How do you cover greasy side chains when they lie among amides and charges that are comfortable in water? That is the problem posed by our target, a NusB/RsmB/TIM44 domain-containing protein from Pseudomonadota, whose site combines helices with loops.

Here is the target: MTNVKNNSRLIIVQLLYSYYLNQEKLLFDFKNPYKRFIKKICNGVIENNLVLEEKLINFLDKKFDLKNFEIIFSIILKSAIYEIFIYKKTPFKVVIDEYLKITKMFLNDKQKNIINAVLDKIAKSA

And here is the starting minibinder, 67 residues long: SNKYQKMFDNALEEIEKYGKSDPDILAQGKKIKDAGIVDELSVAKLMGLAAMAIVNFYAEEAEKEEQ

Predicted starting complex, target first:
């Protein structure tokens, strides 16, 4: 399991999943020491959705229809793209490694292979 | 089996692991577990609960280290 200092991105993915599917407004009134980071990345992904989807499409095979892309894939990949290309405060290798850990927690082997391939393309463009 | 099963099981495990001092979070997770519906919406609800459980757990750990 990821220790307390490395759980921020897990929380981000979980909150965004709940946000998009439950239509729950995100509230950041908690005392977690990573509150500002969690808030910044969550809001950044939401506010930049169109740009992030555009970038994501450029990393995908042209045969993929983004509408049929599982939402958990979209969230993980857009969060990574946001951190690497827009937020730009964490080294891209760290960002990639952290989202790979999250992928292993949530996804089966077939799904992991898809995400890993896209994350590798993102890393090479960084 | 169901493509949501792993996410469902993981979120429940996190609620139970990190939510032990949060009776409301545990009760909501148990309600979803007992309903037995493993779909996208149920996963979304569990992930929200798991996030809050994790957030609250490590906030409490940080306060203990200050004392």
């Amino acid at each position: 399991m990821t220790n307390v200092k490395n759980n921020s991105r897990l929380i981000i993915v979980q909150l965004l999943y709940s946000y998009y599917l439950n239509q729950e407004k995100l509230l950041f009134d908690f005392k977690n020491p990573y509150k500002r980071f969690i808030k910044k990345i969550c809001n950044g992904v939401i506010e930049n959705n169109l740009v992030l989807e555009e970038k994501l499409i450029n990393f995908l095979d042209k045969k993929f229809d983004l509408k049929n892309f599982e939402i958990i894939f979209s969230i993980i990949l857009k969060s990574a793209i946001y951190e690497i290309f827009i937020y730009k405060k964490t080294p891209f290798k760290v960002v990639i490694d952290e989202y790979l850990k999250i992928t292993k927690m949530f996804l089966n082997d077939k799904q992991k292979n898809i995400i890993n391939a896209v994350l590798d393309k993102i890393a090479k463009s960084a | 089996s169901n493509k949501y099963q792993k996410m469902f099981d993981n979120a429940l495990e996190e609620i139970e692991k990190y939510g032990k001092s949060d009776p409301d979070i545990l009760a909501q997770g148990k309600k979803i577990k007992d309903a037995g519906i493993v779909d996208e919406l149920s996963v979304a609800k569990l992930m929200g609960l798991a996030a809050m459980a994790i957030v609250n757990f490590y906030a409490e750990e940080a306060e203990k280290e200050e004392q």

All structures and outcomes here are computed, with effects judged from interface scores rather than experiments. The binder meets the target mainly through its first and third helices. Each trial edits the best binder so far, which we call the parent sequence.

## Trial 1

We begin in helix 3, with Glu40 to Gln and Val55 to Ile. Glu40 rests on the target's Leu21, and Val55 on its Ile11 and Phe30. The result is far superior by the score, and both edits carry forward. Those contacts persist, while Gln40 hydrogen-bonds to target Glu70 and the Ile55 backbone to target Asn32. Removing an acid near Glu70 and enlarging a greasy contact may both help.

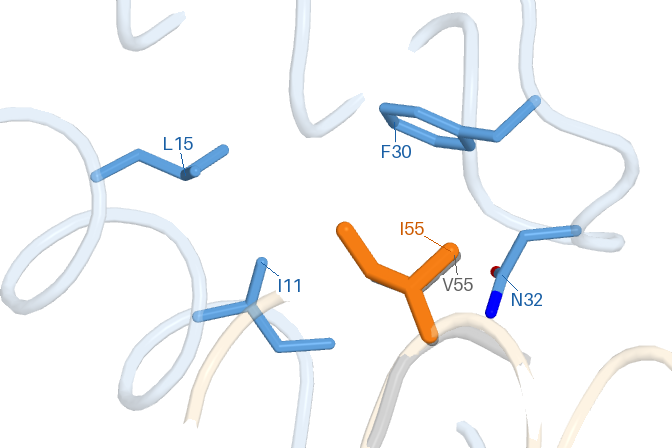
Val55 to Ile, with the old side chain gray, the new one orange, and target Ile11, Leu15, Phe30 and Asn32 blue. These views use one predicted model apiece and draw its polar contacts as dashes; the description keeps to bonds found in a majority of the models.

## Trial 2

Next come Gln40 to Met, Lys45 to Glu and Tyr58 to Met. Gln40 bonds to the target's Glu70, Lys45 grazes its Asn22, and Tyr58 meets its Val4 and Asn7. By the score, this variant is far inferior. The binder sits differently, with Met40 against target Leu15 and Leu26 and Met58 disengaged, perhaps because polar anchors are gone.

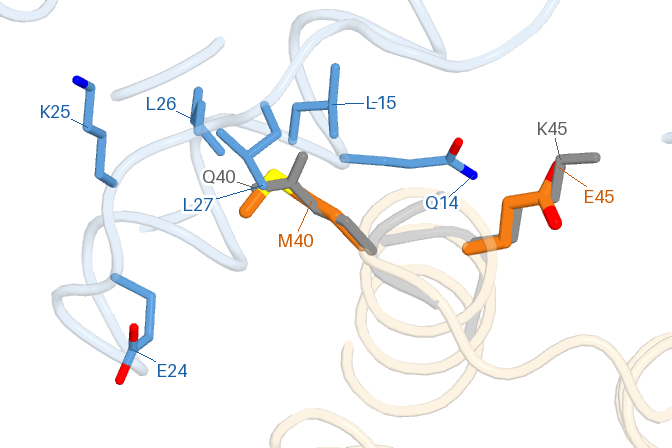
Gln40 to Met and Lys45 to Glu near target Gln14, Leu15 and Leu26, with the old binder overlaid on the new pose.

## Trial 3

Ala44 to Gly and Ile54 to Trp alter residues lying against target Tyr17 and Leu21, and Leu10 and Ile11, respectively. The pair is inferior by the score. Trp54 also reaches target Asn7, but Gly44 offers only backbone hydrogen bonds. Glycine may loosen the helix, or tryptophan's bulk may shift it.

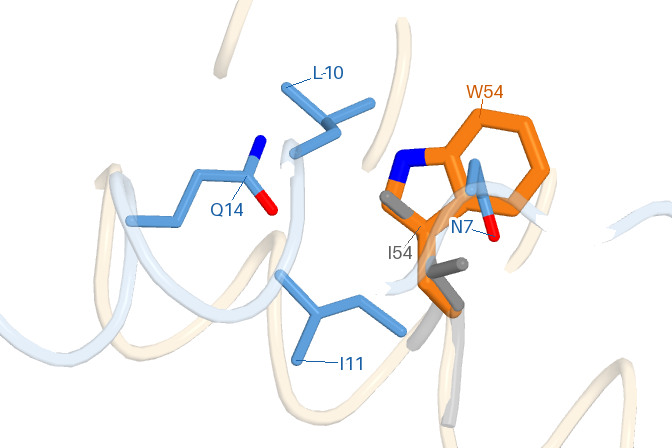
Ile54 to Trp beside target Asn7, Leu10, Ile11 and Gln14.

## Trial 4

Now a single edit, Ala62 to Met, where alanine touches the target's Pro33. It is inferior by the score. Methionine finds no lasting partner, and the Ile55 backbone loses target Asn32. A small side chain seems to fit this loop better.

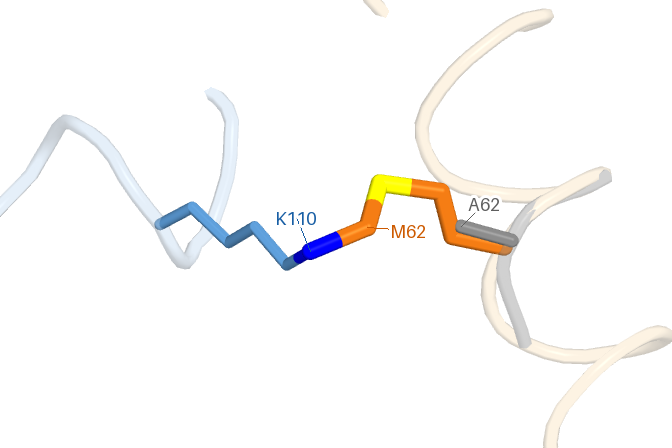
Ala62 to Met with target Lys110, the old binder overlaid on the new pose.

## Trial 5

Consider Gln40 to Val, Ile55 to Glu and Ala62 to Ile, whose present target partners include Glu70, Phe30 and Pro33, respectively. The combination is far inferior by the score. All those partners are lost, though Glu55 still touches target Ile11 and Ile62 finds Val4 there. A charge on a hydrophobic patch is one plausible cost.

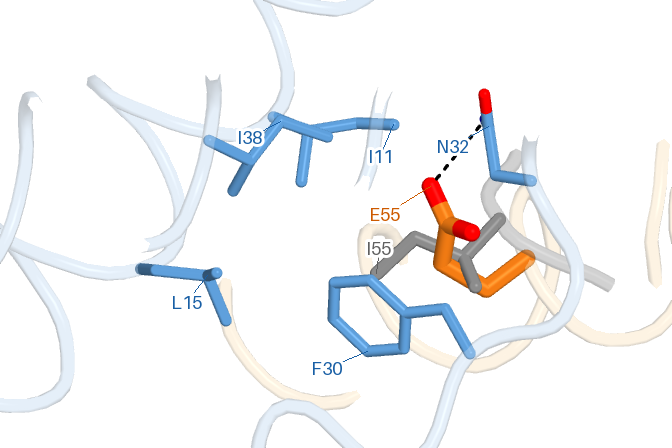
Ile55 to Glu among target Ile11, Leu15, Phe30 and Asn32.

## Trial 6

Here we have Lys6 to Leu, Tyr58 to Arg and Ala59 to Ser. Lys6 bonds to the target backbone at Lys104 and Leu107, Tyr58 meets target Val4 and Asn7, and Ala59 touches target Lys31. This set is superior by the score and becomes the parent sequence. Leu6 lies against target Met105, Phe106 and Leu107. Arg58 bonds to the target's Ser8 and Val4 backbone, and Ser59 to its Lys35. Either the hydrophobic cover or the new bonds could explain the gain.

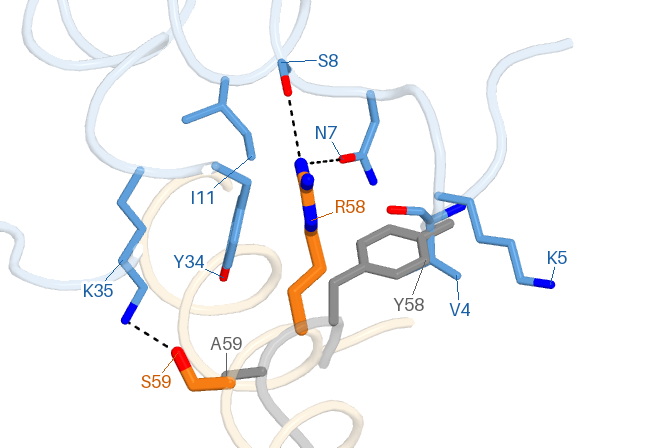
Tyr58 to Arg and Ala59 to Ser near target Val4, Ser8, Tyr34 and Lys35.

## Trial 7

The edits are Tyr18 to Phe, Gln40 to Leu and Ala44 to Lys. Tyr18 brushes the target's Asn7, Gln40 bonds to its Glu70, and Ala44 nestles against its Tyr17 and Leu21. Far inferior by the score, this variant cannot be placed reliably on the target. We can only suspect that lysine crowds alanine's niche and that the amide at 40 is missed.

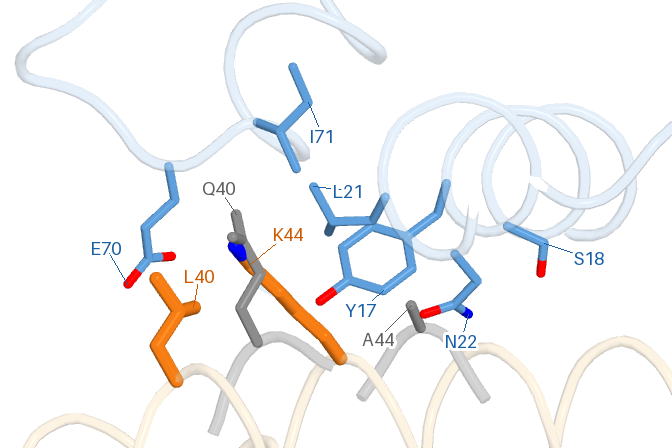
Ala44 to Lys and Gln40 to Leu with target Tyr17, Leu21 and Glu70.

## Trial 8

Take Glu14 to Tyr, Ala51 to Leu and Ile55 to Thr. Glu14 skims target Leu10, Gln14 and Met105; Ala51 touches target Leu15; Ile55 meets target Ile11 and Lys35. The outcome is far inferior by the score, with no dependable bound arrangement. Leucine may be too large at 51, or threonine too polar at 55.

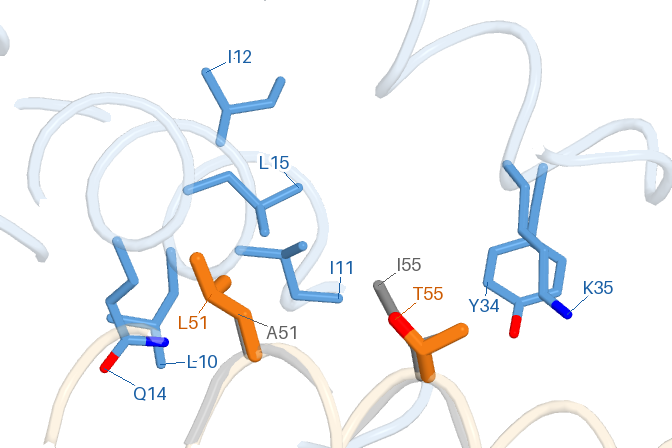
Ile55 to Thr and Ala51 to Leu near target Ile11 and Leu15, with the variant overlaid on the earlier pose.

## Trial 9

What about Tyr4 to Phe with Arg58 to Lys? Tyr4 leans on the target's Glu70, and Arg58 engages its Val4, Ser8 and Tyr34. The variant is about level by the score, so the parent sequence stays. Phe4 keeps its contact, while Lys58 holds none steadily. Gains elsewhere, including a bond from binder Glu14 to target Gln14, may compensate.

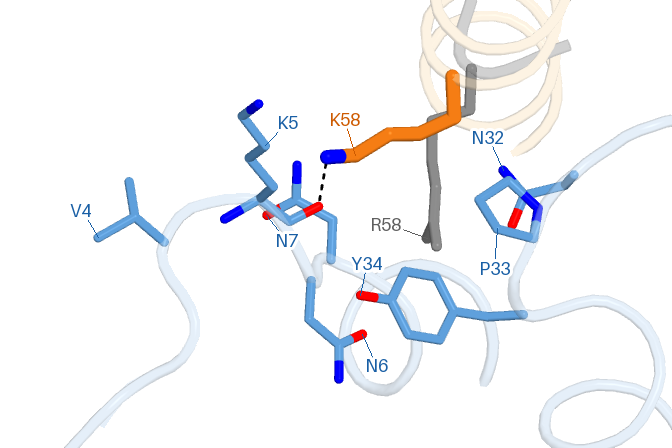
Arg58 to Lys near target Val4, Asn7 and Tyr34.

## Trial 10

Lys3 to Arg, Tyr18 to Met and Lys45 to Arg change residues that only brush target Glu70, Asn7 and Asn22, respectively. By the score, the trio is inferior. Arg3 settles against Glu70, and the other two stay peripheral. Contacts elsewhere come and go without clearly explaining the result.

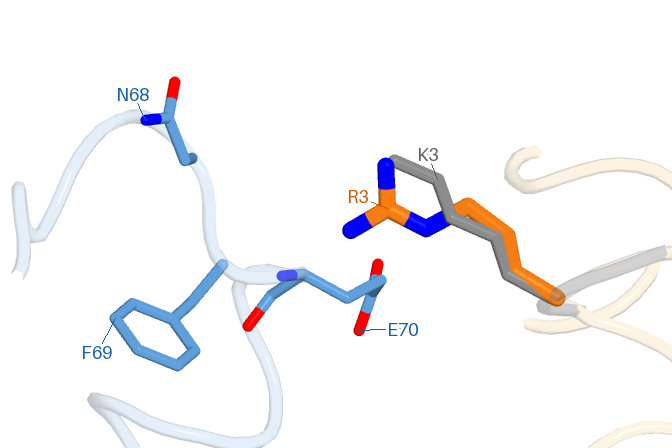
Lys3 to Arg beside target Asn68, Phe69 and Glu70.

## Trial 11

Arg58 to Glu reverses the charge of a residue contacting target Val4, Ser8 and Tyr34. This edit is superior by the score and is carried forward. Glu58 retains Val4 and Tyr34, and hydrogen-bonds to the target's Asn32 and Asn7, including the Asn7 backbone. A carboxylate probably suits these hydrogen-bond donors, and the target's nearby lysines may favor its charge.

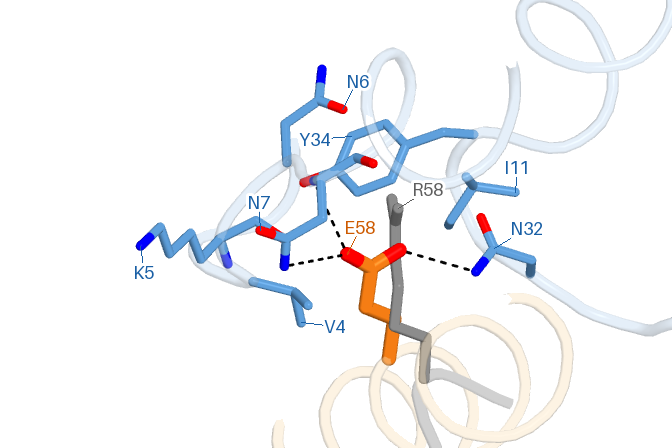
Arg58 to Glu among target Val4, Asn7, Asn32 and Tyr34.

## Trial 12

Now come Gln40 to Glu, Ile54 to Gln and Lys64 to Glu. Gln40 bonds to target Glu70, Ile54 covers target Asn7, Leu10 and Ile11, and Lys64 has no regular partner. The design is far inferior by the score. Glu40 puts its negative charge near Glu70, Gln54 gives up Leu10 while bonding to target Asn7 and Gln14, and Glu64 stays free. Repulsion and lost hydrophobic contact are both likely costs.

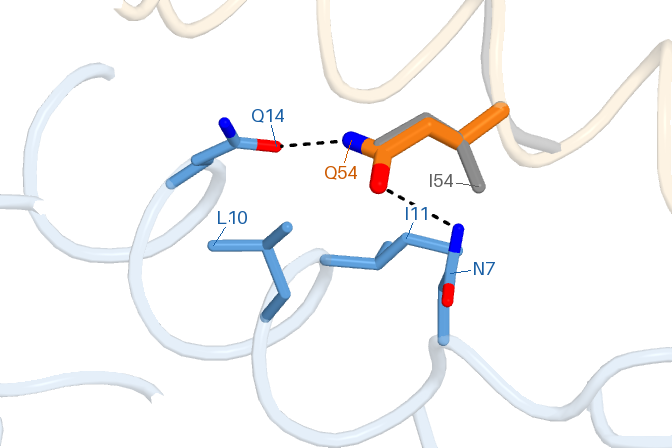
Ile54 to Gln beside target Asn7, Leu10, Ile11 and Gln14.

## Trial 13

Glu14 to Tyr returns alone. Here the glutamate touches the target's Leu10 and Met105 and bonds to its Gln14. The two designs are comparable by the score, and Glu14 stays. Tyr14 rests on target Leu10 and Phe106, apparently trading a hydrogen bond for ring contact. This suggests that the other edits drove the outcome of trial 8.

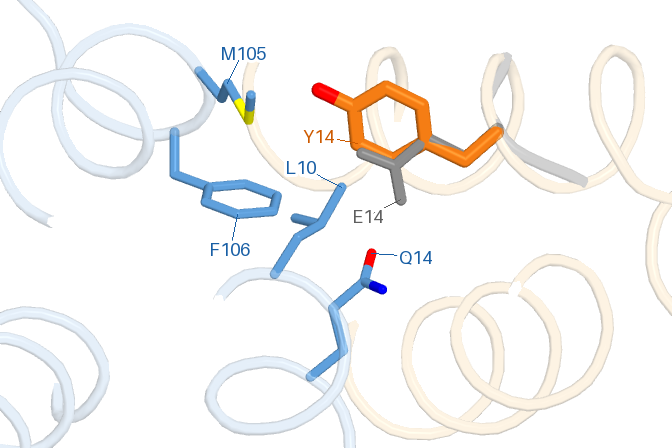
Glu14 to Tyr among target Leu10, Gln14, Met105 and Phe106.

## Trial 14

Ala51 to Leu is paired with Ile54 to Arg. The alanine faces the target's Leu15, and the isoleucine its Asn7, Leu10 and Ile11. This pairing is far inferior by the score and yields no trustworthy placement. Both variants carrying Leu51 behave this way, which suggests crowding, although arginine on a greasy surface could be enough here.

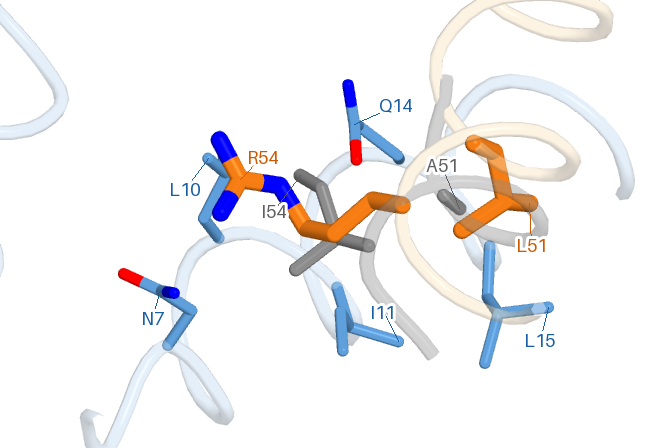
Ile54 to Arg and Ala51 to Leu with target Leu10, Ile11 and Leu15.

## Trial 15

Glu58 to Leu and Glu65 to Leu replace two acids, the first bonded to target Asn7 and Asn32, the second to target Thr2 and Asn3. By the score, the result is far inferior. Leu58 keeps only target Val4, and Leu65 disengages. The likely reason is that leucine side chains cannot hydrogen-bond to these polar loops.

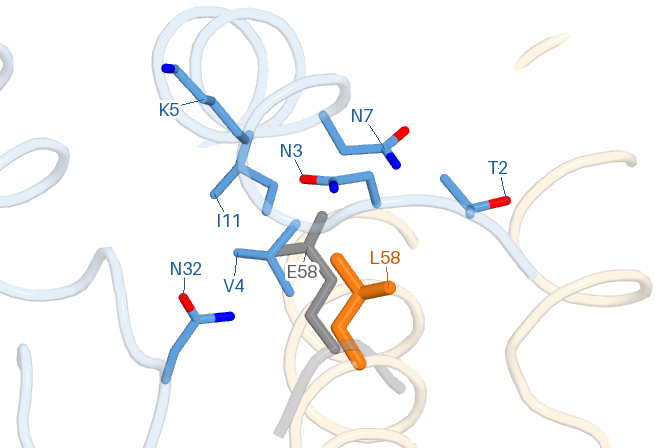
Glu58 to Leu near target Val4, Asn7 and Asn32.

## Trial 16

We turn to Leu41 to Tyr, Lys45 to Arg and Glu58 to Tyr. The first two residues graze target Asn22, while Glu58 bridges target Asn7 and Asn32. Together the edits are far inferior by the score. Positions 41 and 45 remain marginal, and Tyr58 bonds to Asn7 but not Asn32. The broken bridge may matter, as may Gln40 losing its bond to target Glu70.

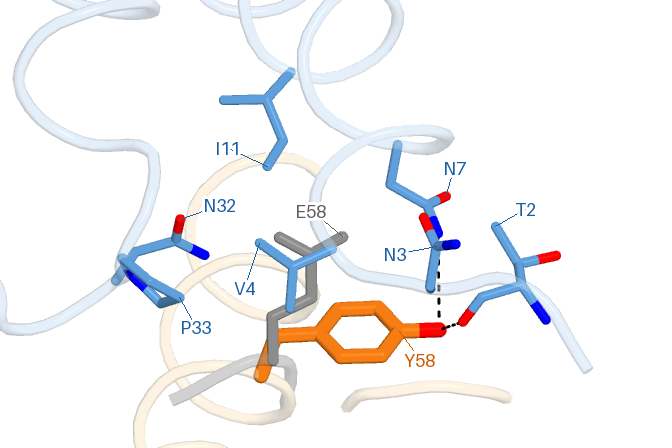
Glu58 to Tyr near target Asn3, Val4, Asn7 and Asn32.

## Trial 17

This time Glu58 to Tyr accompanies Leu6 to Lys and Ala62 to Glu. Glu58 links the same asparagines, Leu6 covers target Met105 through Leu107, and Ala62 touches target Pro33. The variant is inferior by the score. Lys6 bonds to the target backbone, Tyr58 holds only Asn7, and Glu62 scarcely reaches Pro33. Lost contacts at any of the three could contribute.

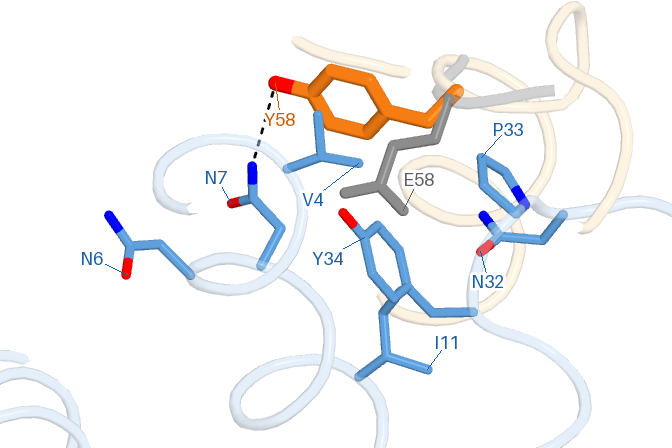
Glu58 to Tyr with target Asn7, Asn32, Pro33 and Tyr34.

## Trial 18

Next are Met7 to Tyr, Lys45 to Arg and Glu58 to Ile. Met7 lies on the target's Glu70, Ile72 and Phe106, Lys45 skims its Asn22, and Glu58 bonds to its Asn7 and Asn32. This set proves far inferior by the score. Tyr7 adds a bond to Glu70, Arg45 stays marginal, and Ile58 touches the target's loops without hydrogen bonding. Nonpolar contact seems a poor substitute at 58, though the bulkier Tyr7 may also disturb helix 1.

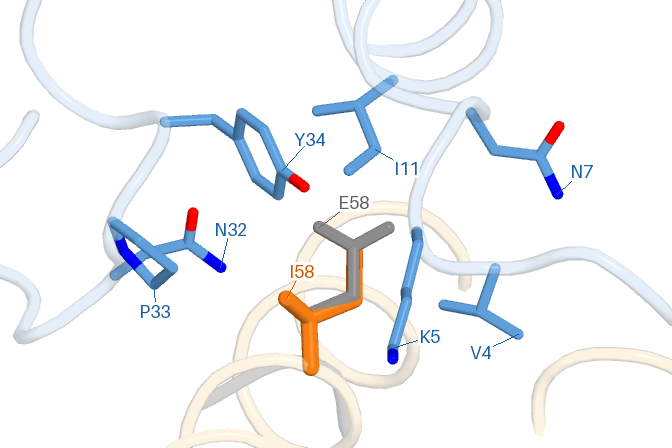
Glu58 to Ile among target Val4, Asn32, Pro33 and Tyr34.

## Trial 19

Ile55 to Asn comes with Glu61 to Tyr. Ile55 covers the target's Ile11 and Phe30, and Glu61 touches its Val4. By the score, the pair is far inferior. Asn55 keeps Phe30 and bonds to target Asn32 but loses Ile11, while Tyr61 stays on Val4. Uncovering Ile11 is a plausible cost, along with binder Glu65 letting go of target Thr2.

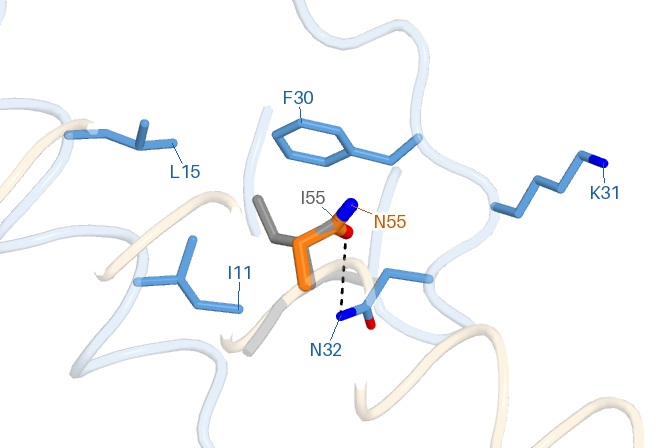
Ile55 to Asn beside target Ile11, Phe30 and Asn32.

## What the target wants

The best design overall comes from trial 11: SNKYQLMFDNALEEIEKYGKSDPDILAQGKKIKDAGIVDQLSVAKLMGLAAMAIINFESEEAEKEEQ

It carries Leu6, Gln40, Ile55, Glu58 and Ser59, and is far superior to the start by the score, with a confidently predicted interface.

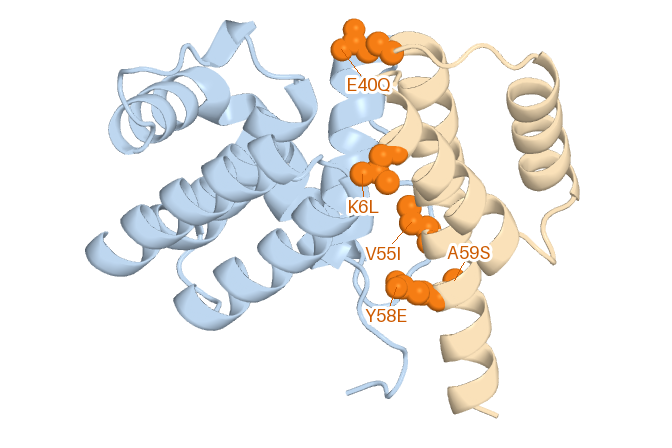
The final complex, with the target pale blue, the binder pale orange, and side chains that differ from the start as orange spheres.

The predictions favor a hydrophobic center. Binder Leu6, Met7 and Met47 gather around target Phe106, while Ile54 and Ile55 cover target Leu10, Ile11 and Phe30. Alanine appears to suit binder positions 44, 51 and 62, facing target Tyr17, Leu15 and Pro33, though only 62 is tested alone.

At the edges, they favor matched polar groups: a neutral amide at 40 for target Glu70, and glutamate at 58 for target Asn7 and Asn32, the one gain traced to a single edit. Binder Ser59 and Glu65 add hydrogen bonds to the loops, and position 14 accepts glutamate or tyrosine.

What should we avoid? Mostly on the evidence of combined edits, the predictions disfavor an acid at 40, polar or charged side chains at 54 and 55, bulk at the three alanines, and hydrophobic replacements at 58.